Student: A phenylalanine sits beside an aspartate in a helix near the C-terminus of our target, an acyl carrier protein from Actinomycetes.

The target sequence: MATENTEPDKADTGPGTDPPPRPPQSHEEKVIAGIWAELLGVPDPPADVSFFQLGGYSLSLMRVGARLQEHFGLVVPIPDLFENVTVEAQAALVEKLFDQQLTELGE

The starting nanobody, numbered sequentially along its chain: QVQLQESGGGLEQPGGSLRLSCATSGVGIYIITMGWYRQAPGKQRELVATFPIFRGTEYADFVEGRFTISRDNAKNTVYLQMNGLRPEDTAVYYCHARVVERKDFRPEDYWGQGTQVTVSS

Predicted complex (target, then binder):
Amino acid sequence: MATENTEPDKADTGPGTDPPPRPPQSHEEKVIAGIWAELLGVPDPPADVSFFQLGGYSLSLMRVGARLQEHFGLVVPIPDLFENVTVEAQAALVEKLFDQQLTELGE
Amino acid sequence: QVQLQESGGGLEQPGGSLRLSCATSGVGIYIITMGWYRQAPGKQRELVATFPIFRGTEYADFVEGRFTISRDNAKNTVYLQMNGLRPEDTAVYYCHARVVERKDFRPEDYWGQGTQVTVSS
């Protein structure tokens, strides 16, 4: 047959991360994504994809925790890091840790 | 508006003492680090002491145990107790705060206007 179909269909995969990746939106998400990009060597990590799916491992996740502590000035418990393995989950964790560890000034 | 108000500077004799204070005010912020820097005429601003929340106090080597930084979290105030003053401690001392704004969790650095410490020679 001389006719070729040059329109490859996108793979209709049902498993895993089929929804389109979400880019980081908040300031803390962008900071966290930058840390991930440096430590993993992955540019522009999506906010909703697991650290481990992007090639991360336990030691590199602990290094992310150390970077978060330096940047945000918070204690980041290791168990919380392992329970919050996307950029968006880590951003939510950081917000929660502020409320737990610091008092918001108000008048 | 984050504002830092220093006080406690002045003229002192060698071997004397001064206590600097700096009150931080604002709405919708978290204070993650407070500290003191100094700048002598013709020199760059340099760290004196810092007090981050997540770890202990840190001092520049030239402090040599003579100064002590402390915080009163209820008053959002940082202090620098300066003992054993020397003429080379003469400088403008600046309060520093690193804060995170609740609205966007962006860290920002704020500085006071400075308080003059003069140690006679």
């Amino acid at each position: 047959m001389a006719t070729e179909n040059t329109e490859p269909d996108k793979a209709d995969t049902g498993p895993g991360t089929d929804p389109p990746p979400r880019p980081p939106q908040s300031h803390e998400e962008k900071v966290i994504a930058g840390i991930w990009a440096e430590l993993l060597g992955v540019p522009d990590p999506p906010a909703d994809v697991s650290f481990f799916q992007l090639g991360g491992y336990s030691l590199s996740l602990m290094r992310v925790g150390a970077r978060l502590q330096e940047h945000f000035g918070l204690v980041v418990p290791i168990p919380d890091l392992f329970e919050n393995v996307t950029v968006e989950a880590q951003a939510a964790l950081v917000e929660k840790l502020f409320d737990q560890q610091l008092t918001e000034l108000g008048e | 508006q984050v504002q830092l108000q220093e006080s406690g500077g002045g003229l002192e004799q060698p071997g004397g003492s001064l206590r600097l204070s700096c009150a931080t005010s604002g709405v919708g912020i978290y204070i993650i680090t407070m500290g003191w820097y100094r700048q002598a005429p013709g020199k760059q601003r340099e760290l004196v002491a810092t007090f981050p929340i997540f770890r202990g106090t840190e001092y520049a080597d030239f402090v040599e145990g003579r100064f002590t930084i402390s915080r009163d979290n209820a008053k959002n105030t940082v202090y620098l107790q300066m003992n054993g003053l020397r003429p080379e401690d003469t400088a403008v001392y600046y309060c520093h705060a690193r804060v995170v704004e609740r609205k966007d969790f962006r860290p920002e650095d704020y500085w006071g206007q400075g308080t003059q410490v003069t140690v006679s020679s």

How is each substitution judged?

Tutor: Structures and effects on binding are all computed, not measured. Each step is compared with the baseline, the best design so far.

Student: What do I31Y in CDR1 and R106L in CDR3 do?

Tutor: They are expected to hurt. An aromatic ring is added and a positive charge removed, but neither the start nor this variant docks reliably, so no contacts explain why.

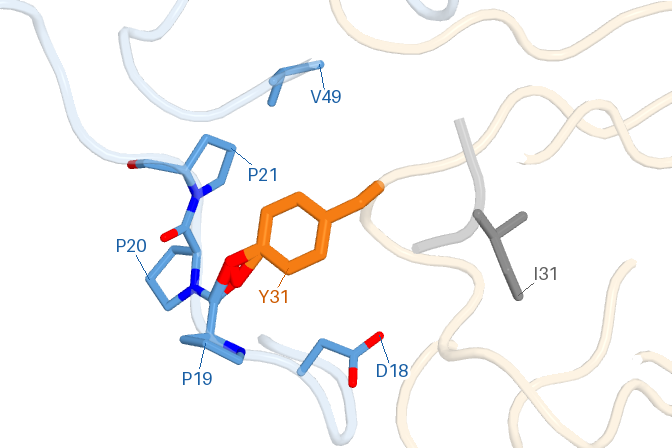
I31Y, overlaid near target D18, P19, P20, P21 and V49, with the old side chain gray, the new orange and target residues blue. These views use one predicted model apiece and draw its polar contacts as dashes; a bond that most other predictions lack is treated as absent in the text.

Student: And F105M in CDR3?

Tutor: Trading the ring for a flexible thioether is expected to hurt here. The binder's placement remains uncertain.

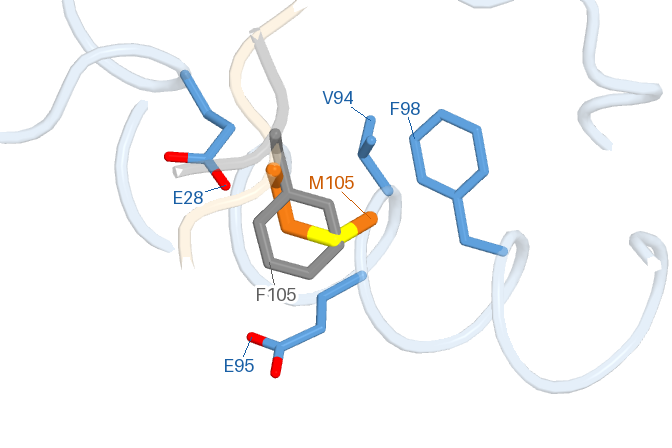
F105M near target E28, V94, E95 and F98.

Student: What about G28Y in CDR1 with R102V in CDR3?

Tutor: That pair is also expected to hurt. CDR1 gains bulk and CDR3 loses a charge, with no trustworthy interface to interpret.

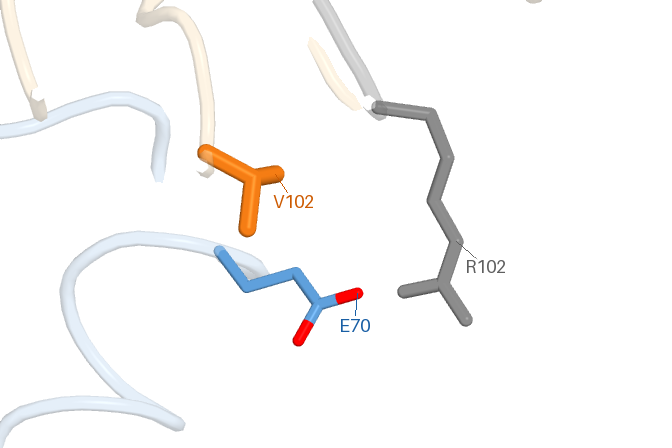
R102V, overlaid near target E70.

Student: Suppose I31Y comes with I32V?

Tutor: Enlarging one CDR1 side chain and trimming its neighbour is expected to hurt. Again, no clear binding mode emerges.

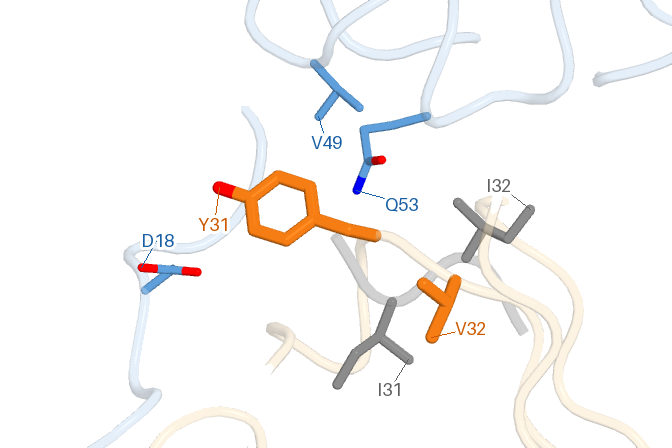
I31Y and I32V, overlaid near target D18, V49 and Q53.

Student: How does D104R fare?

Tutor: This charge reversal in CDR3 is expected to hurt, for reasons the uncertain docking cannot reveal.

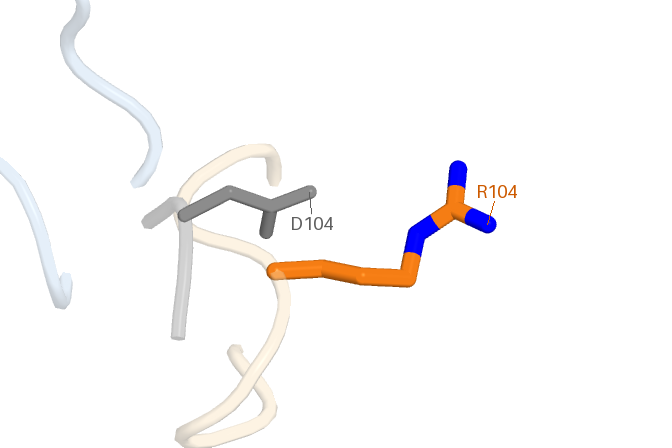
D104R in overlay, with no target residue close enough to draw.

Student: And D104N with F105W?

Tutor: Neutralizing the acid while enlarging the ring is expected to hurt. Contacts remain unresolved, and the start is still the baseline.

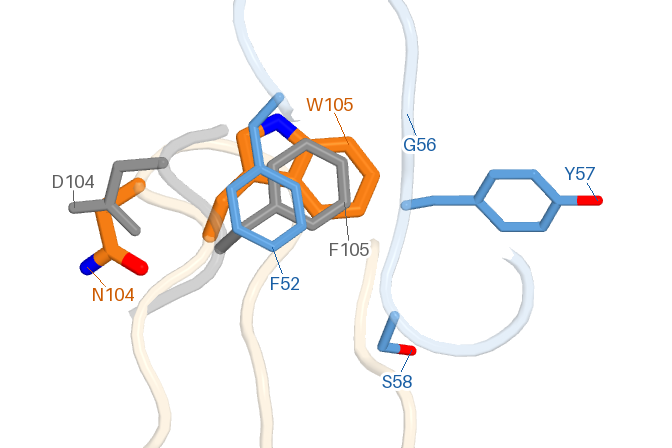
D104N and F105W, overlaid near target F52, G56, Y57 and S58.

Student: What happens with G28R and Y30I in CDR1?

Tutor: They are expected to help greatly, and this becomes the baseline. The binder now has a credible pose, with R28 against target L102 and I30 against target G73, F98 and Q101. Isoleucine plausibly suits that largely nonpolar patch, while arginine offers reach that glycine lacks, but neither can be credited alone.

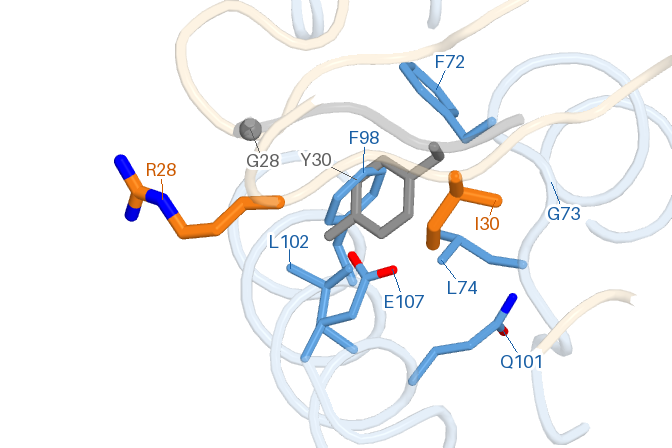
G28R and Y30I, overlaid near target G73, F98, Q101 and L102.

Student: From there, what about F54I in CDR2 with R102T?

Tutor: This step is expected to hurt badly. In the baseline, F54 lies across target Q69, G73, L74 and V75, while R102 rests on target F98 and forms a salt bridge with D99. The variant has no dependable pose, perhaps because smaller side chains replace neither the broad ring nor the charge.

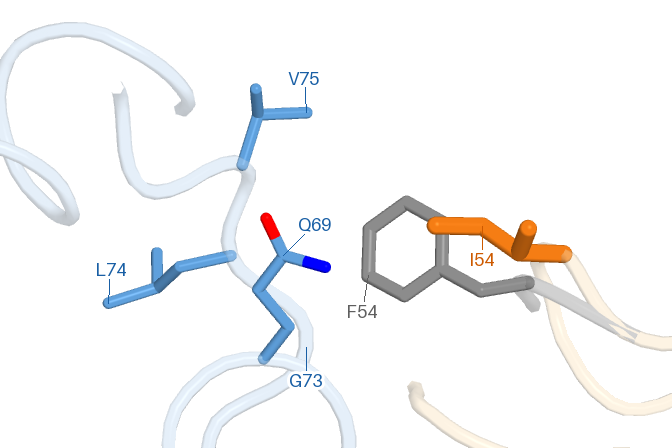
F54I on the baseline pose, near target Q69, G73, L74 and V75.

Student: And R55K in CDR2 with F105T?

Tutor: They are expected to hurt considerably. R55 pairs with target E70, and F105 nestles among target E28, F72, V94, E95 and F98; after the swap, docking is uncertain. Lysine keeps the charge, so I suspect the lost hydrophobic bulk, though this step cannot separate the two.

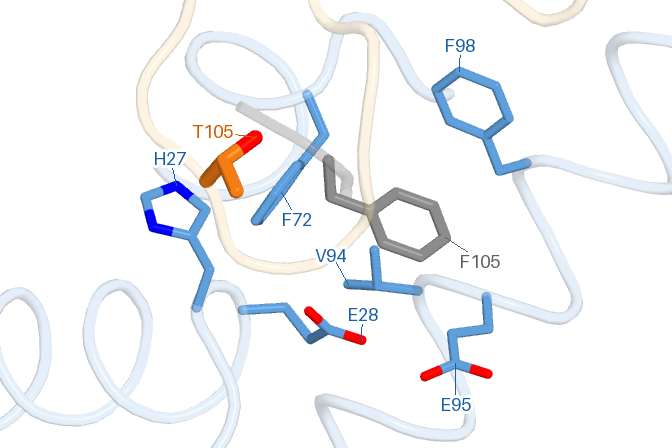
F105T on the baseline pose, near target E28, F72, V94 and F98.

Student: What of I53K and F54N, both in CDR2?

Tutor: Together they are expected to hurt severely. I53 meets target G73, and F54 covers the same loop. Polar replacements probably cover its nonpolar surface poorly, and the binder loses its defined placement.

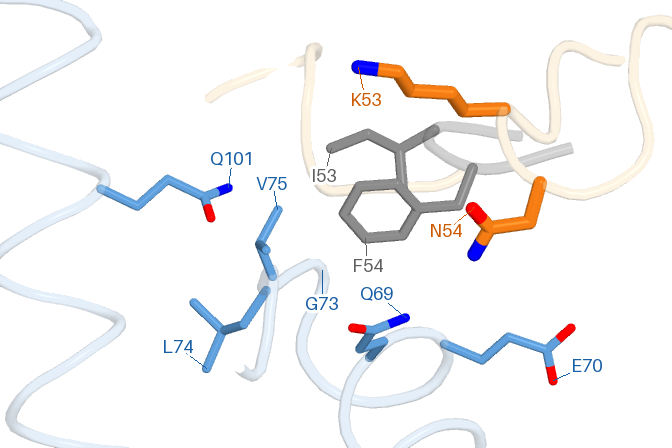
I53K and F54N on the baseline pose, near target Q69, G73, L74 and V75.

Student: How about I30T with D104H?

Tutor: These are expected to hurt a great deal, leaving no reliable pose. D104 only grazes target H27 and E28, whereas I30 sits against G73, F98 and Q101. A smaller, more polar residue at 30 may be the cause, but histidine could contribute.

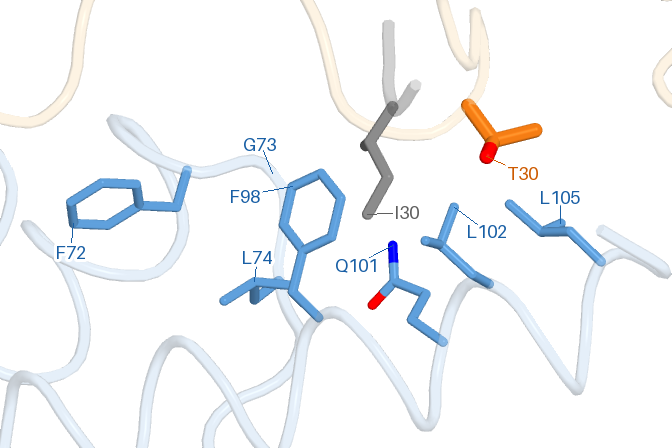
I30T on the baseline pose, near target G73, F98 and Q101.

Student: What do R102K and F105W do?

Tutor: They are expected to hurt sharply, despite preserving charge and aromatic character. Both original residues touch target F98, and R102 also pairs with D99; the variant's contacts are uncertain. Lysine may reach less well, or tryptophan may be too large.

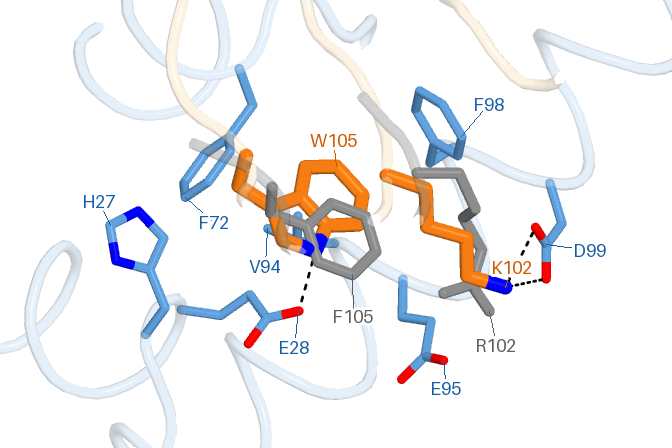
R102K and F105W near target F72, V94, F98 and D99.

Student: And I32M with F105S?

Tutor: This pair is expected to hurt heavily. I32 contacts target G73, and F105 occupies the patch around F72, V94 and F98. The variant cannot be placed with confidence, possibly because serine, like threonine, leaves that patch uncovered.

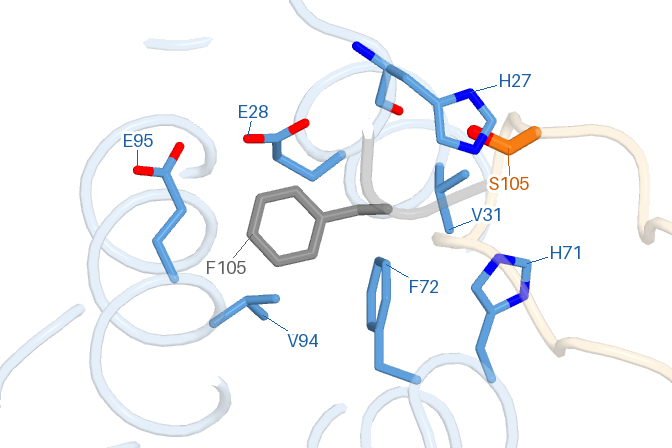
F105S on the baseline pose, near target E28, F72, V94 and E95.

Student: What does R102N do alone?

Tutor: By itself it is expected to hurt greatly, and the pose becomes unreliable. Short, neutral asparagine cannot reproduce the salt bridge to target D99 and probably loses the packing against F98. Here the effect belongs to position 102.

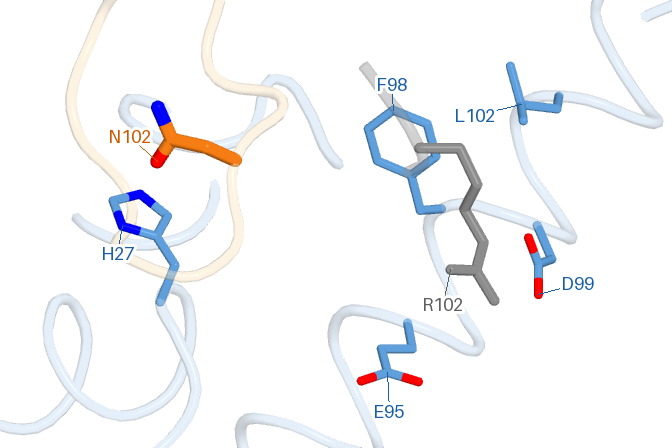
R102N on the baseline pose, near target F98 and D99.

Student: What about F105M on this baseline?

Tutor: Now it is expected to help, and it is carried forward. Methionine keeps the contacts with target E28, F72, V94 and F98, dropping the one with E95. Its flexible chain may fit this patch better than a rigid ring. The opposite result in the starting design suggests that the benefit depends on the CDR1 substitutions establishing a pose.

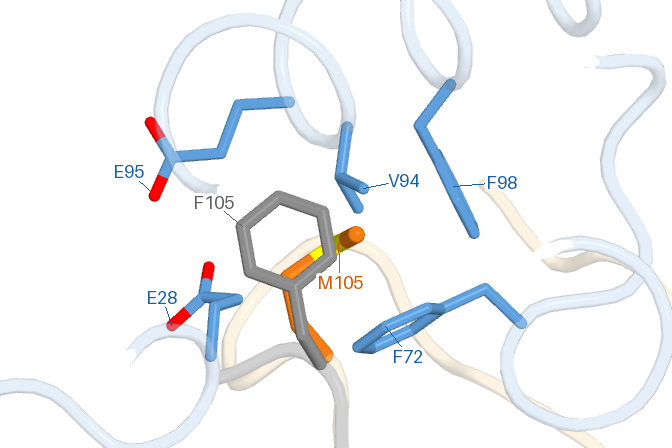
F105M near target E28, F72, V94, E95 and F98.

Student: And I53Q with R55S?

Tutor: They are expected to help, and both join the baseline. I53 by now only brushes target G73, whereas Q53 hydrogen-bonds to its backbone. S55 gives up the salt bridge with target E70 and makes no lasting contact. That bridge appears dispensable, and the new hydrogen bond may explain the gain, though neither substitution is tested alone.

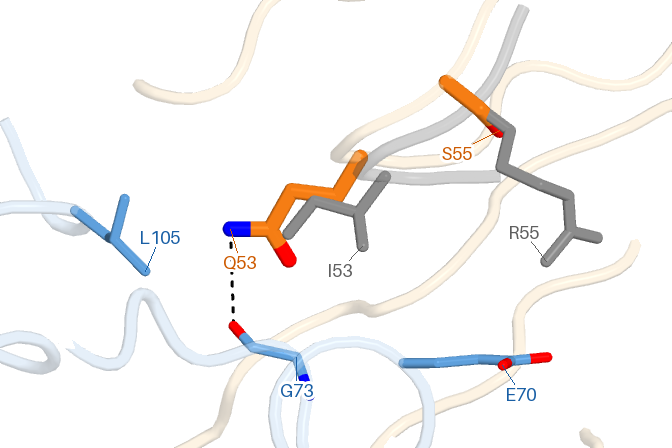
I53Q and R55S near target E70 and G73.

Student: How do R28Y and the CDR3 substitution V100R fare?

Tutor: They are expected to hurt substantially. In this baseline, R28 forms a salt bridge with target D99 and leans on L102; Y28 holds no stable contact. V100 touches target F72 and F98, but R100 keeps only F98. The binder also shifts, pulling I30 off target G73 and F98, and I32 off F72. A long, charged side chain probably fits that aromatic patch poorly, though the lost bridge may matter too.

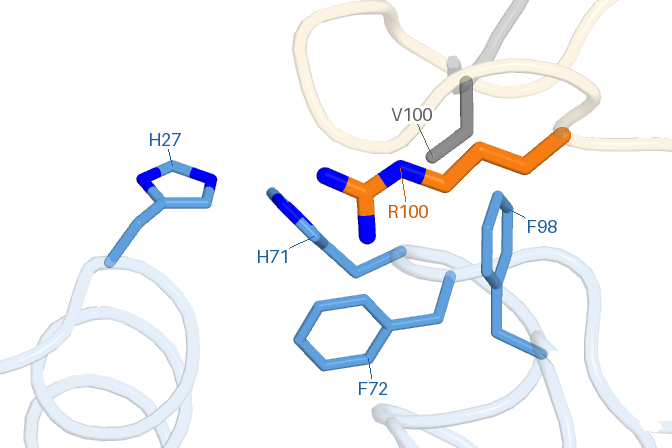
V100R near target H27, H71, F72 and F98.

Student: What about I29V in CDR1 with R106N?

Tutor: This step is expected to hurt markedly. I29 only skims target F98 and L102, while V29 makes a backbone-to-backbone hydrogen bond with T103 and touches L105. N106 retains arginine's hydrogen bond and packing with target H27. Binder V2, R28 and I30 gain contacts with target L105, E104 and L74, respectively. However, target D99 loses its salt bridge to R28 and its packing against R102, which may outweigh those gains.

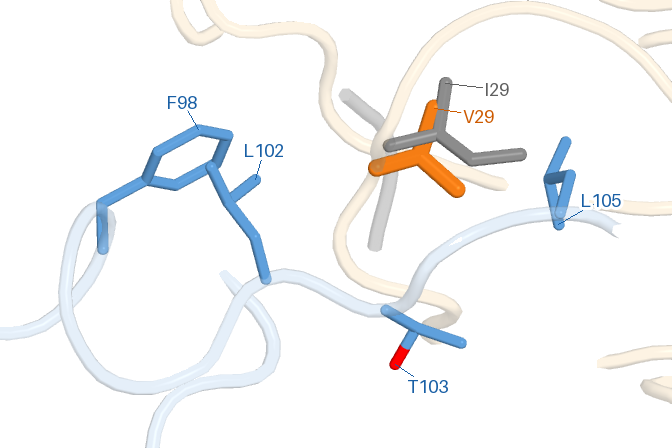
I29V near target F98, L102, T103 and L105.

Student: And V100E with P107G in CDR3?

Tutor: They are expected to hurt severely, with no convincing pose left. V100 lies against target F72 and F98, and P107 against H71. Burying an acid among aromatic rings is likely costly, and glycine may loosen the loop.

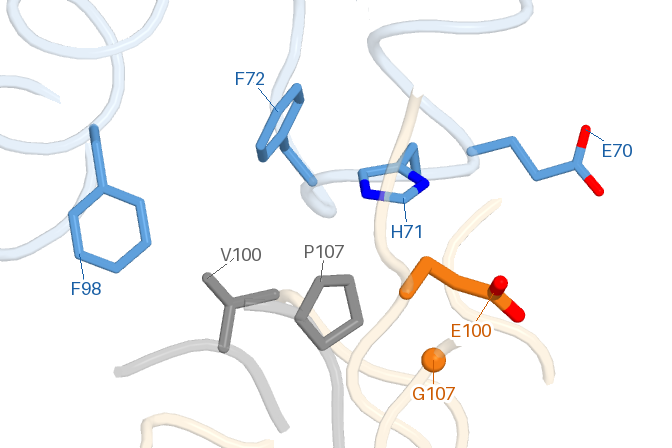
V100E and P107G on the baseline pose, near target H71, F72 and F98.

Student: Which design comes out best?

Tutor: The one carrying G28R, Y30I, I53Q, R55S and F105M. Together they are expected to help greatly relative to the start, although the modelled interface is only moderately confident.

Its sequence: QVQLQESGGGLEQPGGSLRLSCATSGVRIIIITMGWYRQAPGKQRELVATFPQFSGTEYADFVEGRFTISRDNAKNTVYLQMNGLRPEDTAVYYCHARVVERKDMRPEDYWGQGTQVTVSS

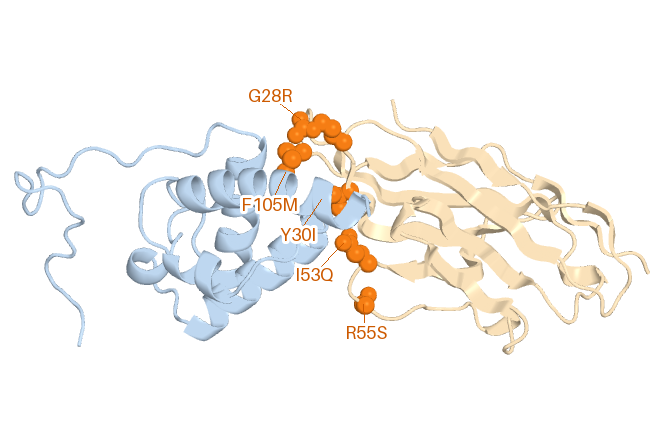
The whole final complex, with the target pale blue, the binder pale orange and side chains that differ from the start as orange spheres.

Student: So what does this target want from a binder?

Tutor: The predictions favor nonpolar cover for target F72, V94 and F98, supplied by binder I30, I32, V100 and M105. Beside that patch, they favor arginines at binder positions 28 and 102, both pairing with target D99. Along the target loop from G73 to V75, they favor an aromatic ring at binder 54 and a hydrogen-bonding glutamine at 53, while 55 needs no charge. Binder R106 and P107 complete the interface at target H27 and H71.

They disfavor shortening R102 or trading away the D99 contacts for others. Judging from paired substitutions, they also disfavor small polar residues at binder 30, 54 or 105, and either charge at 100.